# A minibinder for the HicA family toxin of Akkermansia

The target, a type II toxin-antitoxin system HicA family toxin from Akkermansia (possibly one domain of it): MRIRNLIAQLEDAGFVLVRTRGDHRIYEYRDATDHHLIAGVTIAGHDPDNAPPYLIREVRDAIEAAGGTWED

The starting binder, of 92 residues: GASWRLAEDGLVERVEVAEGVLFLRVDLESPDGERVLIVEVRVTRNDRGELVFDLSAVLSRKPDRSAWIAVPLTDEQRAELGRLALEAIAAQ

Structure prediction before any mutation:
Amino acid sequence: MRIRNLIAQLEDAGFVLVRTRGDHRIYEYRDATDHHLIAGVTIAGHDPDNAPPYLIREVRDAIEAAGGTWED
Amino acid sequence: GASWRLAEDGLVERVEVAEGVLFLRVDLESPDGERVLIVEVRVTRNDRGELVFDLSAVLSRKPDRSAWIAVPLTDEQRAELGRLALEAIAAQ
Repeated sequence: MRIRNLIAQLEDAGFVLVRTRGDHRIYEYRDATDHHLIAGVTIAGHDPDNAPPYLIREVRDAIEAAGGTWED
Repeated sequence: GASWRLAEDGLVERVEVAEGVLFLRVDLESPDGERVLIVEVRVTRNDRGELVFDLSAVLSRKPDRSAWIAVPLTDEQRAELGRLALEAIAAQ
């Protein structure tokens, strides 16, 4: 799975890119009503790179914590 | 006893999510160094124009992980973390 596919899943779940620092992109999910922070994830690397397994697992965990659906 | 402390660089970060929706973010580190807490405090003004600070969120991760997720906390734990976050904010 490539980094671009992980990002697509984050965006489909409602995560928003809030900051970029070098090759680190920080995505956050907030409550739609009061905006409190629910989950976040830092994505290292570039869109064409293969995502390492630990990152795939952590993105899945963050999407599920946000109440989203992970697509295998 | 052992308590949470401000993370190494002591940053308090201002986060404006939308018009009029302002948070302050503080990173705290567990005494054993195994957990990092990302603490957000909502900032509002009351009818007298005074700033009011309310604990909004506490998320946790291990230092070597990329994701942070909300942590279930007791009322006592939330009160203590709120005090620590406000102390760090006041020190800025």

The site spanned the target's sheet (including R19, R21, I26, E28, R30 and I38 to T42), the loop from D34 to L37, and a helix bearing E58, D61 and A62. The binder's fifth strand paired with the target's backbone at I38 and G40, while its other strands faced the loop and nearby charges. All structures here were predicted, and every statement about binding comes from computed assessments of those interfaces, with nothing measured.

Each round modified the template, meaning the best design so far, and was judged against it.

## The sheet face and its edge

In round 1, the replacement E40Q was expected to reduce affinity. Binder E40, on the third strand, had formed a salt bridge with target R30 and rested on L37, though it lay near the like charge of target E28. Glutamine kept the L37 contact but offered R30 only a hydrogen bond. The ion pair was probably worth more than relief from the repulsion.

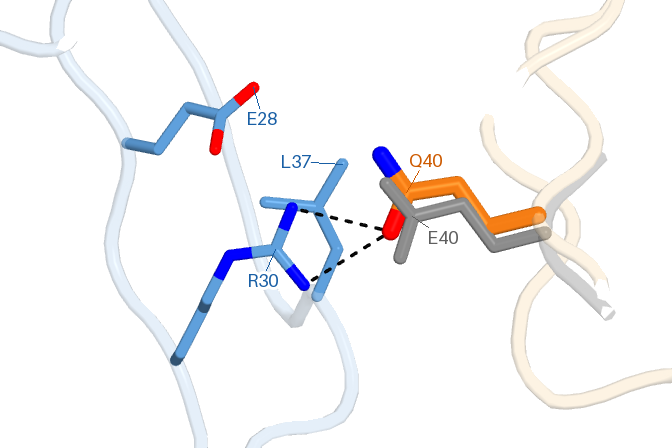
E40Q beside target E28, R30 and L37, with the old side chain gray, the new one orange and target residues blue. Dashes in these pictures mark polar contacts in a single prediction; the text goes by what most predictions agree on, which may be fewer bonds.

Round 2 made A67V, which was expected to leave affinity about the same. This fifth-strand alanine had touched target E58 and hydrogen-bonded to it through its backbone. Valine spread onto target V41 and A62 but lost that bond, perhaps an even trade.

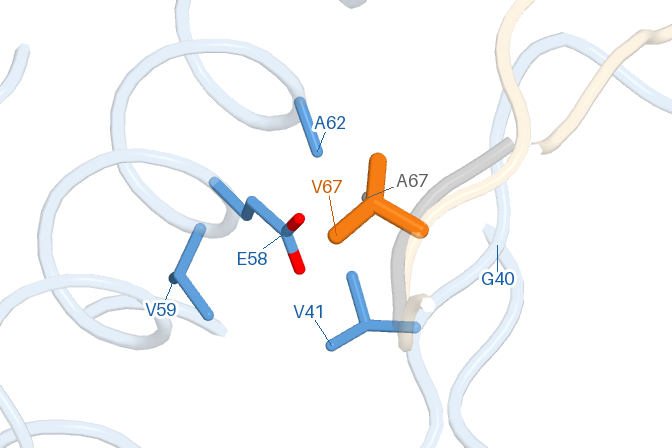
A67V near target V41, E58 and A62.

Round 3 combined F23H, A57I and R65Y, and was expected to reduce affinity sharply. In the template, binder F23 lay against target R30 and H35, binder A57 against L37, and binder R65 formed a salt bridge with E58. The variant could not be placed reliably, so there were no new contacts to interpret and no single replacement to blame.

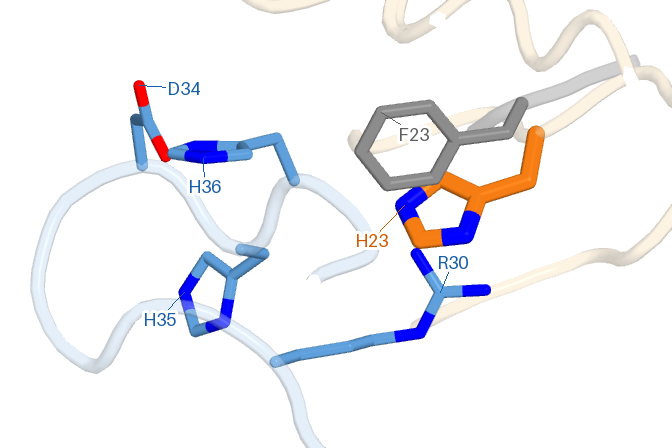
F23H near target R30 and H35, with the variant laid onto the earlier design's pose.

R25Q, I38M and E40Q, made together in round 4, were expected to reduce affinity. Binder R25, on the second strand, had paired with target E28 despite sitting near R19 and R30; glutamine only grazed all three. The binder's new M38 reached target L37, where isoleucine had made no lasting contact, and its Q40 hydrogen-bonded to R30 and the L37 backbone. Losing two salt bridges plausibly outweighed these additions.

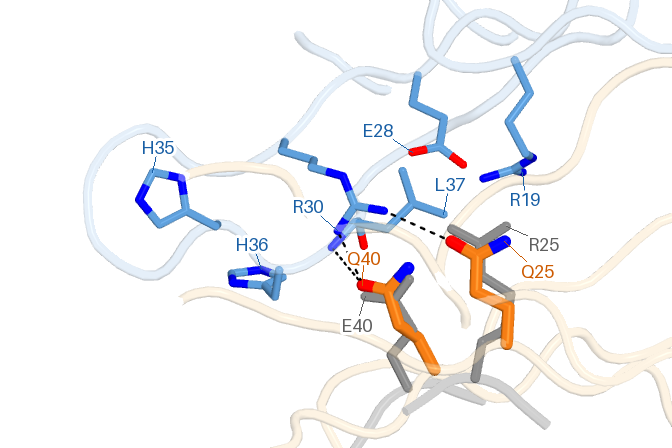
E40Q and R25Q near target R19, E28, R30 and L37.

Round 5 tested F23H alone, and it too was expected to reduce affinity. The second-strand phenylalanine had covered both target R30 and H35, whereas histidine retained only H35. A larger, nonpolar ring probably lay better along the arginine.

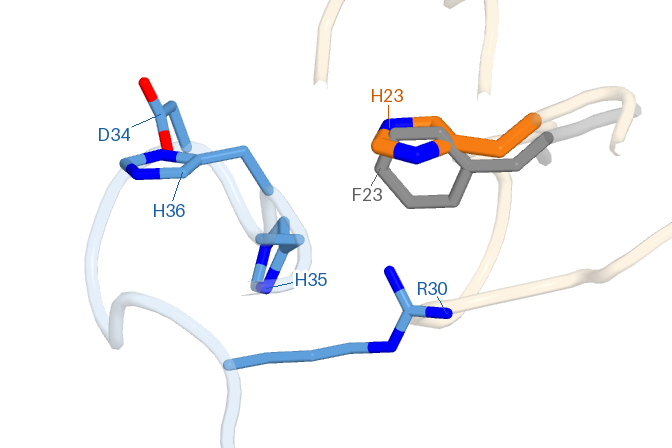
F23H beside target R30 and H35.

With W68F in round 6, affinity was expected to stay much as it was. The fifth-strand tryptophan had lain over target I26, G40 and V41, and phenylalanine settled on E28, L37, A39 and G40. The backbone hydrogen bond to G40 survived, and either ring apparently covered this patch adequately.

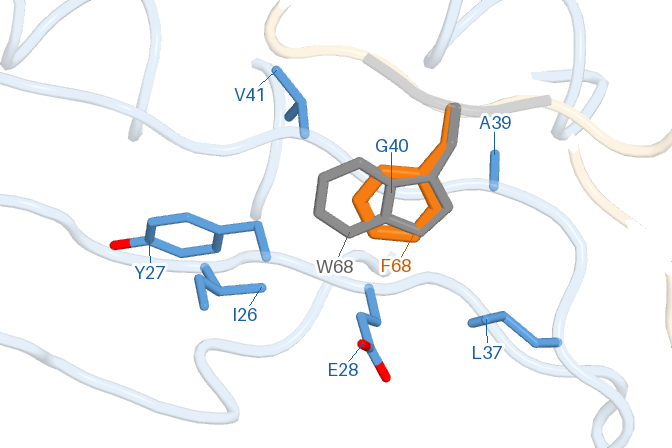
W68F over target I26, E28, L37, A39, G40 and V41.

## Around the target's loop

E40L, in round 7, was expected to reduce affinity severely. No trustworthy complex was predicted. Leucine could provide neither glutamate's salt bridge to target R30 nor glutamine's hydrogen bond, and the ordering of the three suggested that R30 needed a polar partner, preferably an acid.

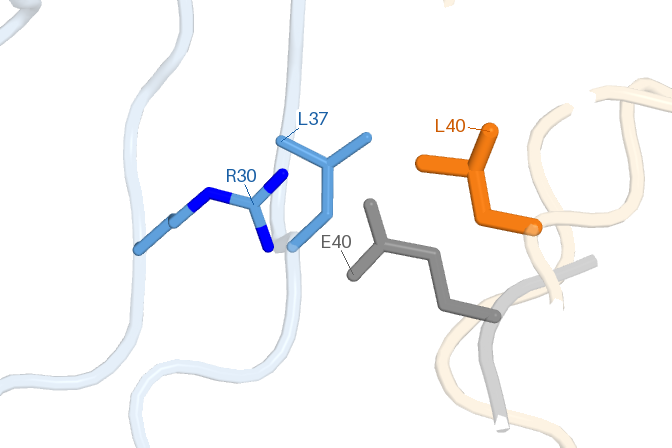
E40L beside target R30 and L37.

Round 8 brought L59F, which was expected to reduce affinity. On the binder's fourth strand, phenylalanine touched the same target residues as leucine: L37, I38 and A39. However, binder I69 lost contact with target D61 and A65, so the bulkier ring may have nudged the adjacent strand away from the helix.

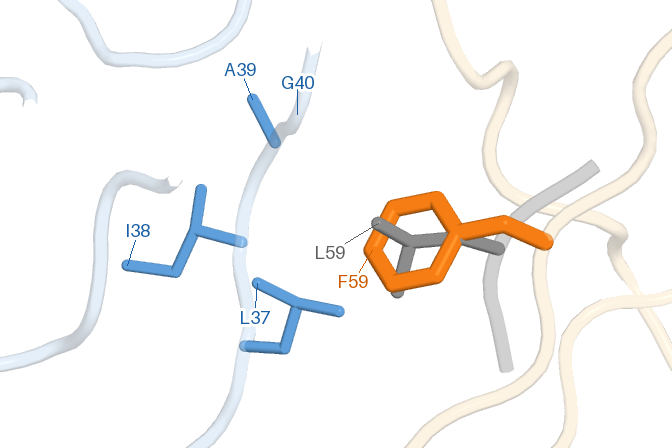
L59F against target L37, I38 and A39.

For R25W, L59S and W68L in round 9, a large reduction in affinity was expected. These removed the partner of target E28, the leucine over target L37 to A39, and the ring over target G40. With no dependable pose for the variant, their separate effects could not be read.

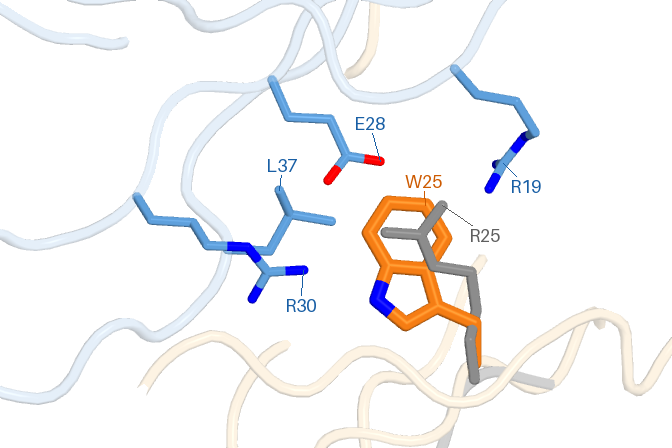
R25W near target R19, E28 and R30, with the variant laid onto the earlier design's pose.

Round 10's R42A was expected to make little difference to affinity. This third-strand arginine had only brushed target D34, and alanine made no persistent contact, consistent with a peripheral position.

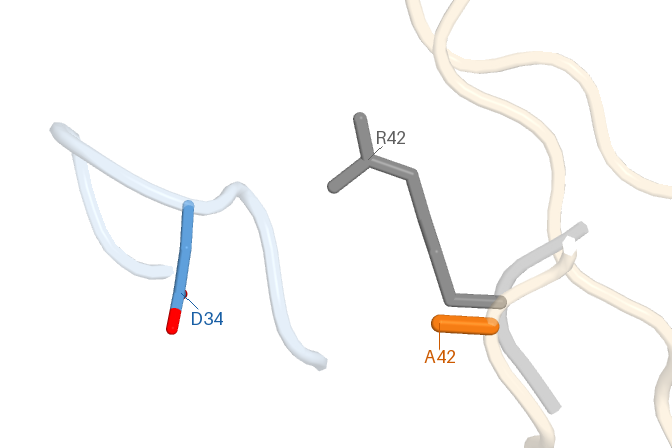
R42A near target D34.

## The binder's loop and the target's helix

In round 11, R65Y by itself was expected to leave affinity essentially unchanged. Binder R65, in the loop before the fifth strand, had both leaned on target E58 and formed a salt bridge with it. Tyrosine kept only the packing, suggesting that the ion pair brought little net benefit.

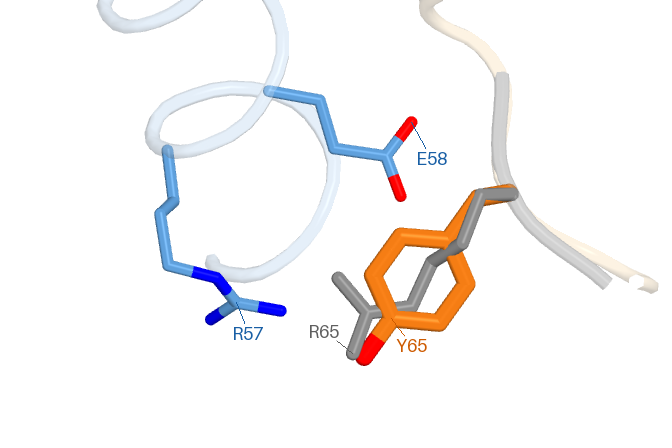
R65Y near target R57 and E58.

R65A followed in round 12 and was expected to enhance affinity greatly, so it became the template. Alanine gave up the salt bridge and scarcely reached target E58. The contacts did not explain the gain; possibly a small side chain let the loop sit more comfortably beside the helix.

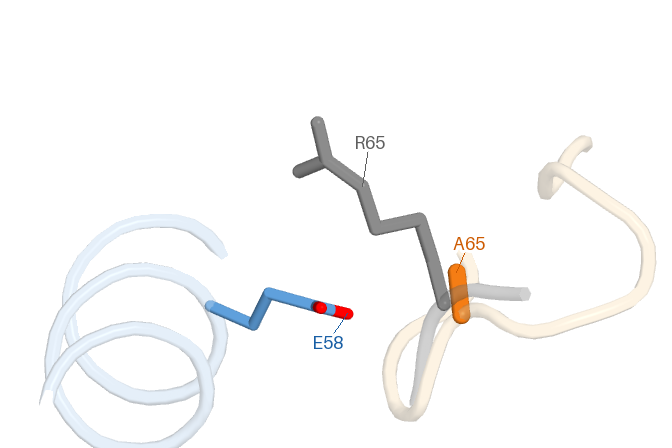
R65A beside target E58.

Round 13 added V15M, F23N and A65P to this new template, and was expected to reduce affinity markedly. Binder V15 had grazed target R30 and binder F23 had covered R30 and H35, but neither successor held a contact. Proline moved from the fringe of target E58 onto H24, T42 and A44. Binder V17 also left R30 and H35, and binder E13 lost a salt bridge with target R21. The binder seemed to have shifted, though which replacement drove this was unclear.

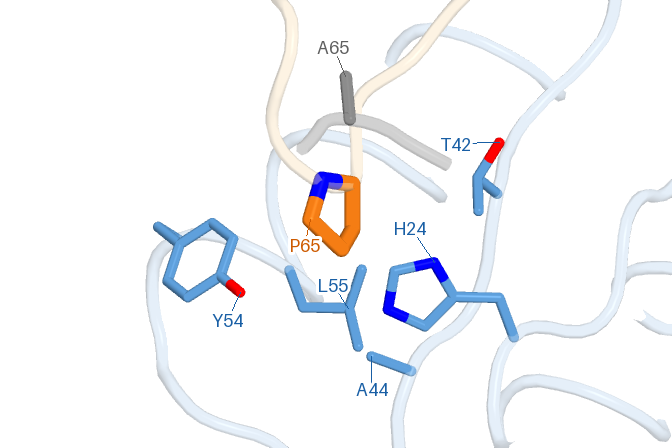
A65P near target H24, T42 and A44, with the old binder laid onto the new pose.

No appreciable change in affinity was expected from A65G in round 14. Like alanine, glycine hardly touched target E58. Salt bridges appeared between binder E13 and target R19 and between binder R42 and target D34, without evident benefit. Alanine stayed in the template.

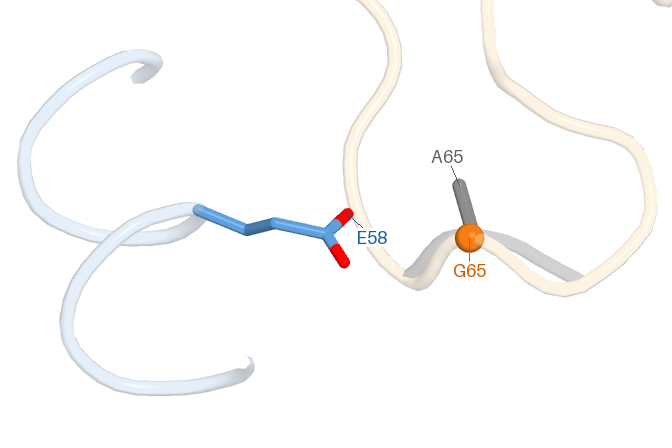
A65G beside target E58.

In round 15, A65L was expected to reduce affinity substantially. Leucine restored packing against target E58, while binder L59 lost target I38 and binder E40 came near the like charge of target E28. Arginine, tyrosine and leucine had all pressed on E58 and all fared worse than alanine, which pointed to bulk as the liability.

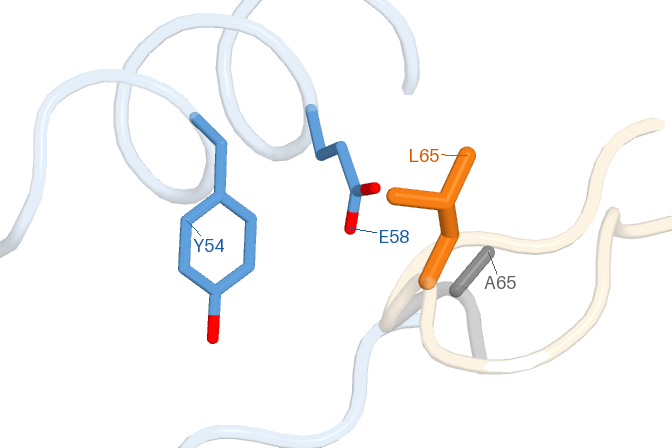
A65L near target Y54 and E58.

## The paired strand

Round 16 joined P63A, W68Y and A70K, and was expected to enhance affinity, so all three were carried forward. Binder position 63, in the loop, made no stable contact before or after. Tyrosine gave up tryptophan's contact with target I26 but kept the packing and backbone bond at G40, and it both lay against and hydrogen-bonded to target E28. Binder A70 had only skimmed target I38; lysine packed on H36 and I38, hydrogen-bonded to H36, and made a backbone bond with I38. These polar contacts were plausible sources of the gain, but no variant separated the three replacements.

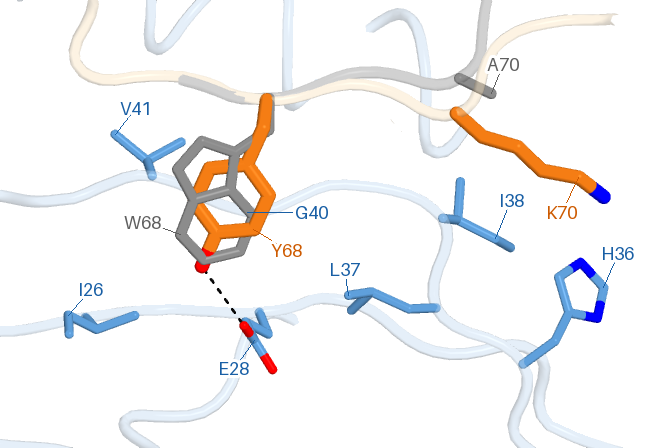
W68Y and A70K near target E28, H36, I38 and G40.

## What the target wants

The best design carried P63A, R65A, W68Y and A70K. Its interface was predicted with confidence, and it was expected to bind far more strongly than the start.

Its sequence: GASWRLAEDGLVERVEVAEGVLFLRVDLESPDGERVLIVEVRVTRNDRGELVFDLSAVLSRKADASAYIKVPLTDEQRAELGRLALEAIAAQ

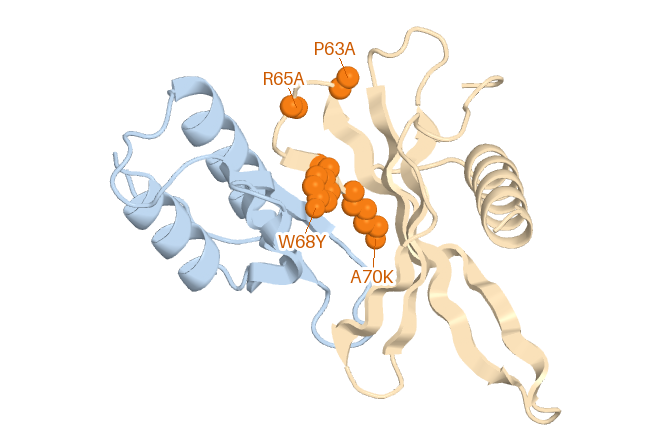
The final complex, with the target pale blue, the binder pale orange and side chains that differ from the start as orange spheres.

The predictions favored a binder whose S66, Y68 and K70 made backbone hydrogen bonds to target T42, G40 and I38, with binder I69 resting on the helix. Binder position 68 accepted each aromatic ring tried, and tyrosine there with lysine at 70 belonged to the best combination. Target R30 was best served by glutamate at binder position 40 and phenylalanine at 23, the latter joining binder V17 and V21 around target H35. Leucine at binder position 59 suited target L37 and A39. Binder R25 remained paired with target E28, although it was never tested alone.

Binder position 65 did best small, as alanine or glycine, while 42 and 67 tolerated the replacements tried. The predictions argued against neutralizing binder E40, making F23 polar, enlarging L59, or putting a bulky side chain at binder position 65, even one that formed a salt bridge with target E58.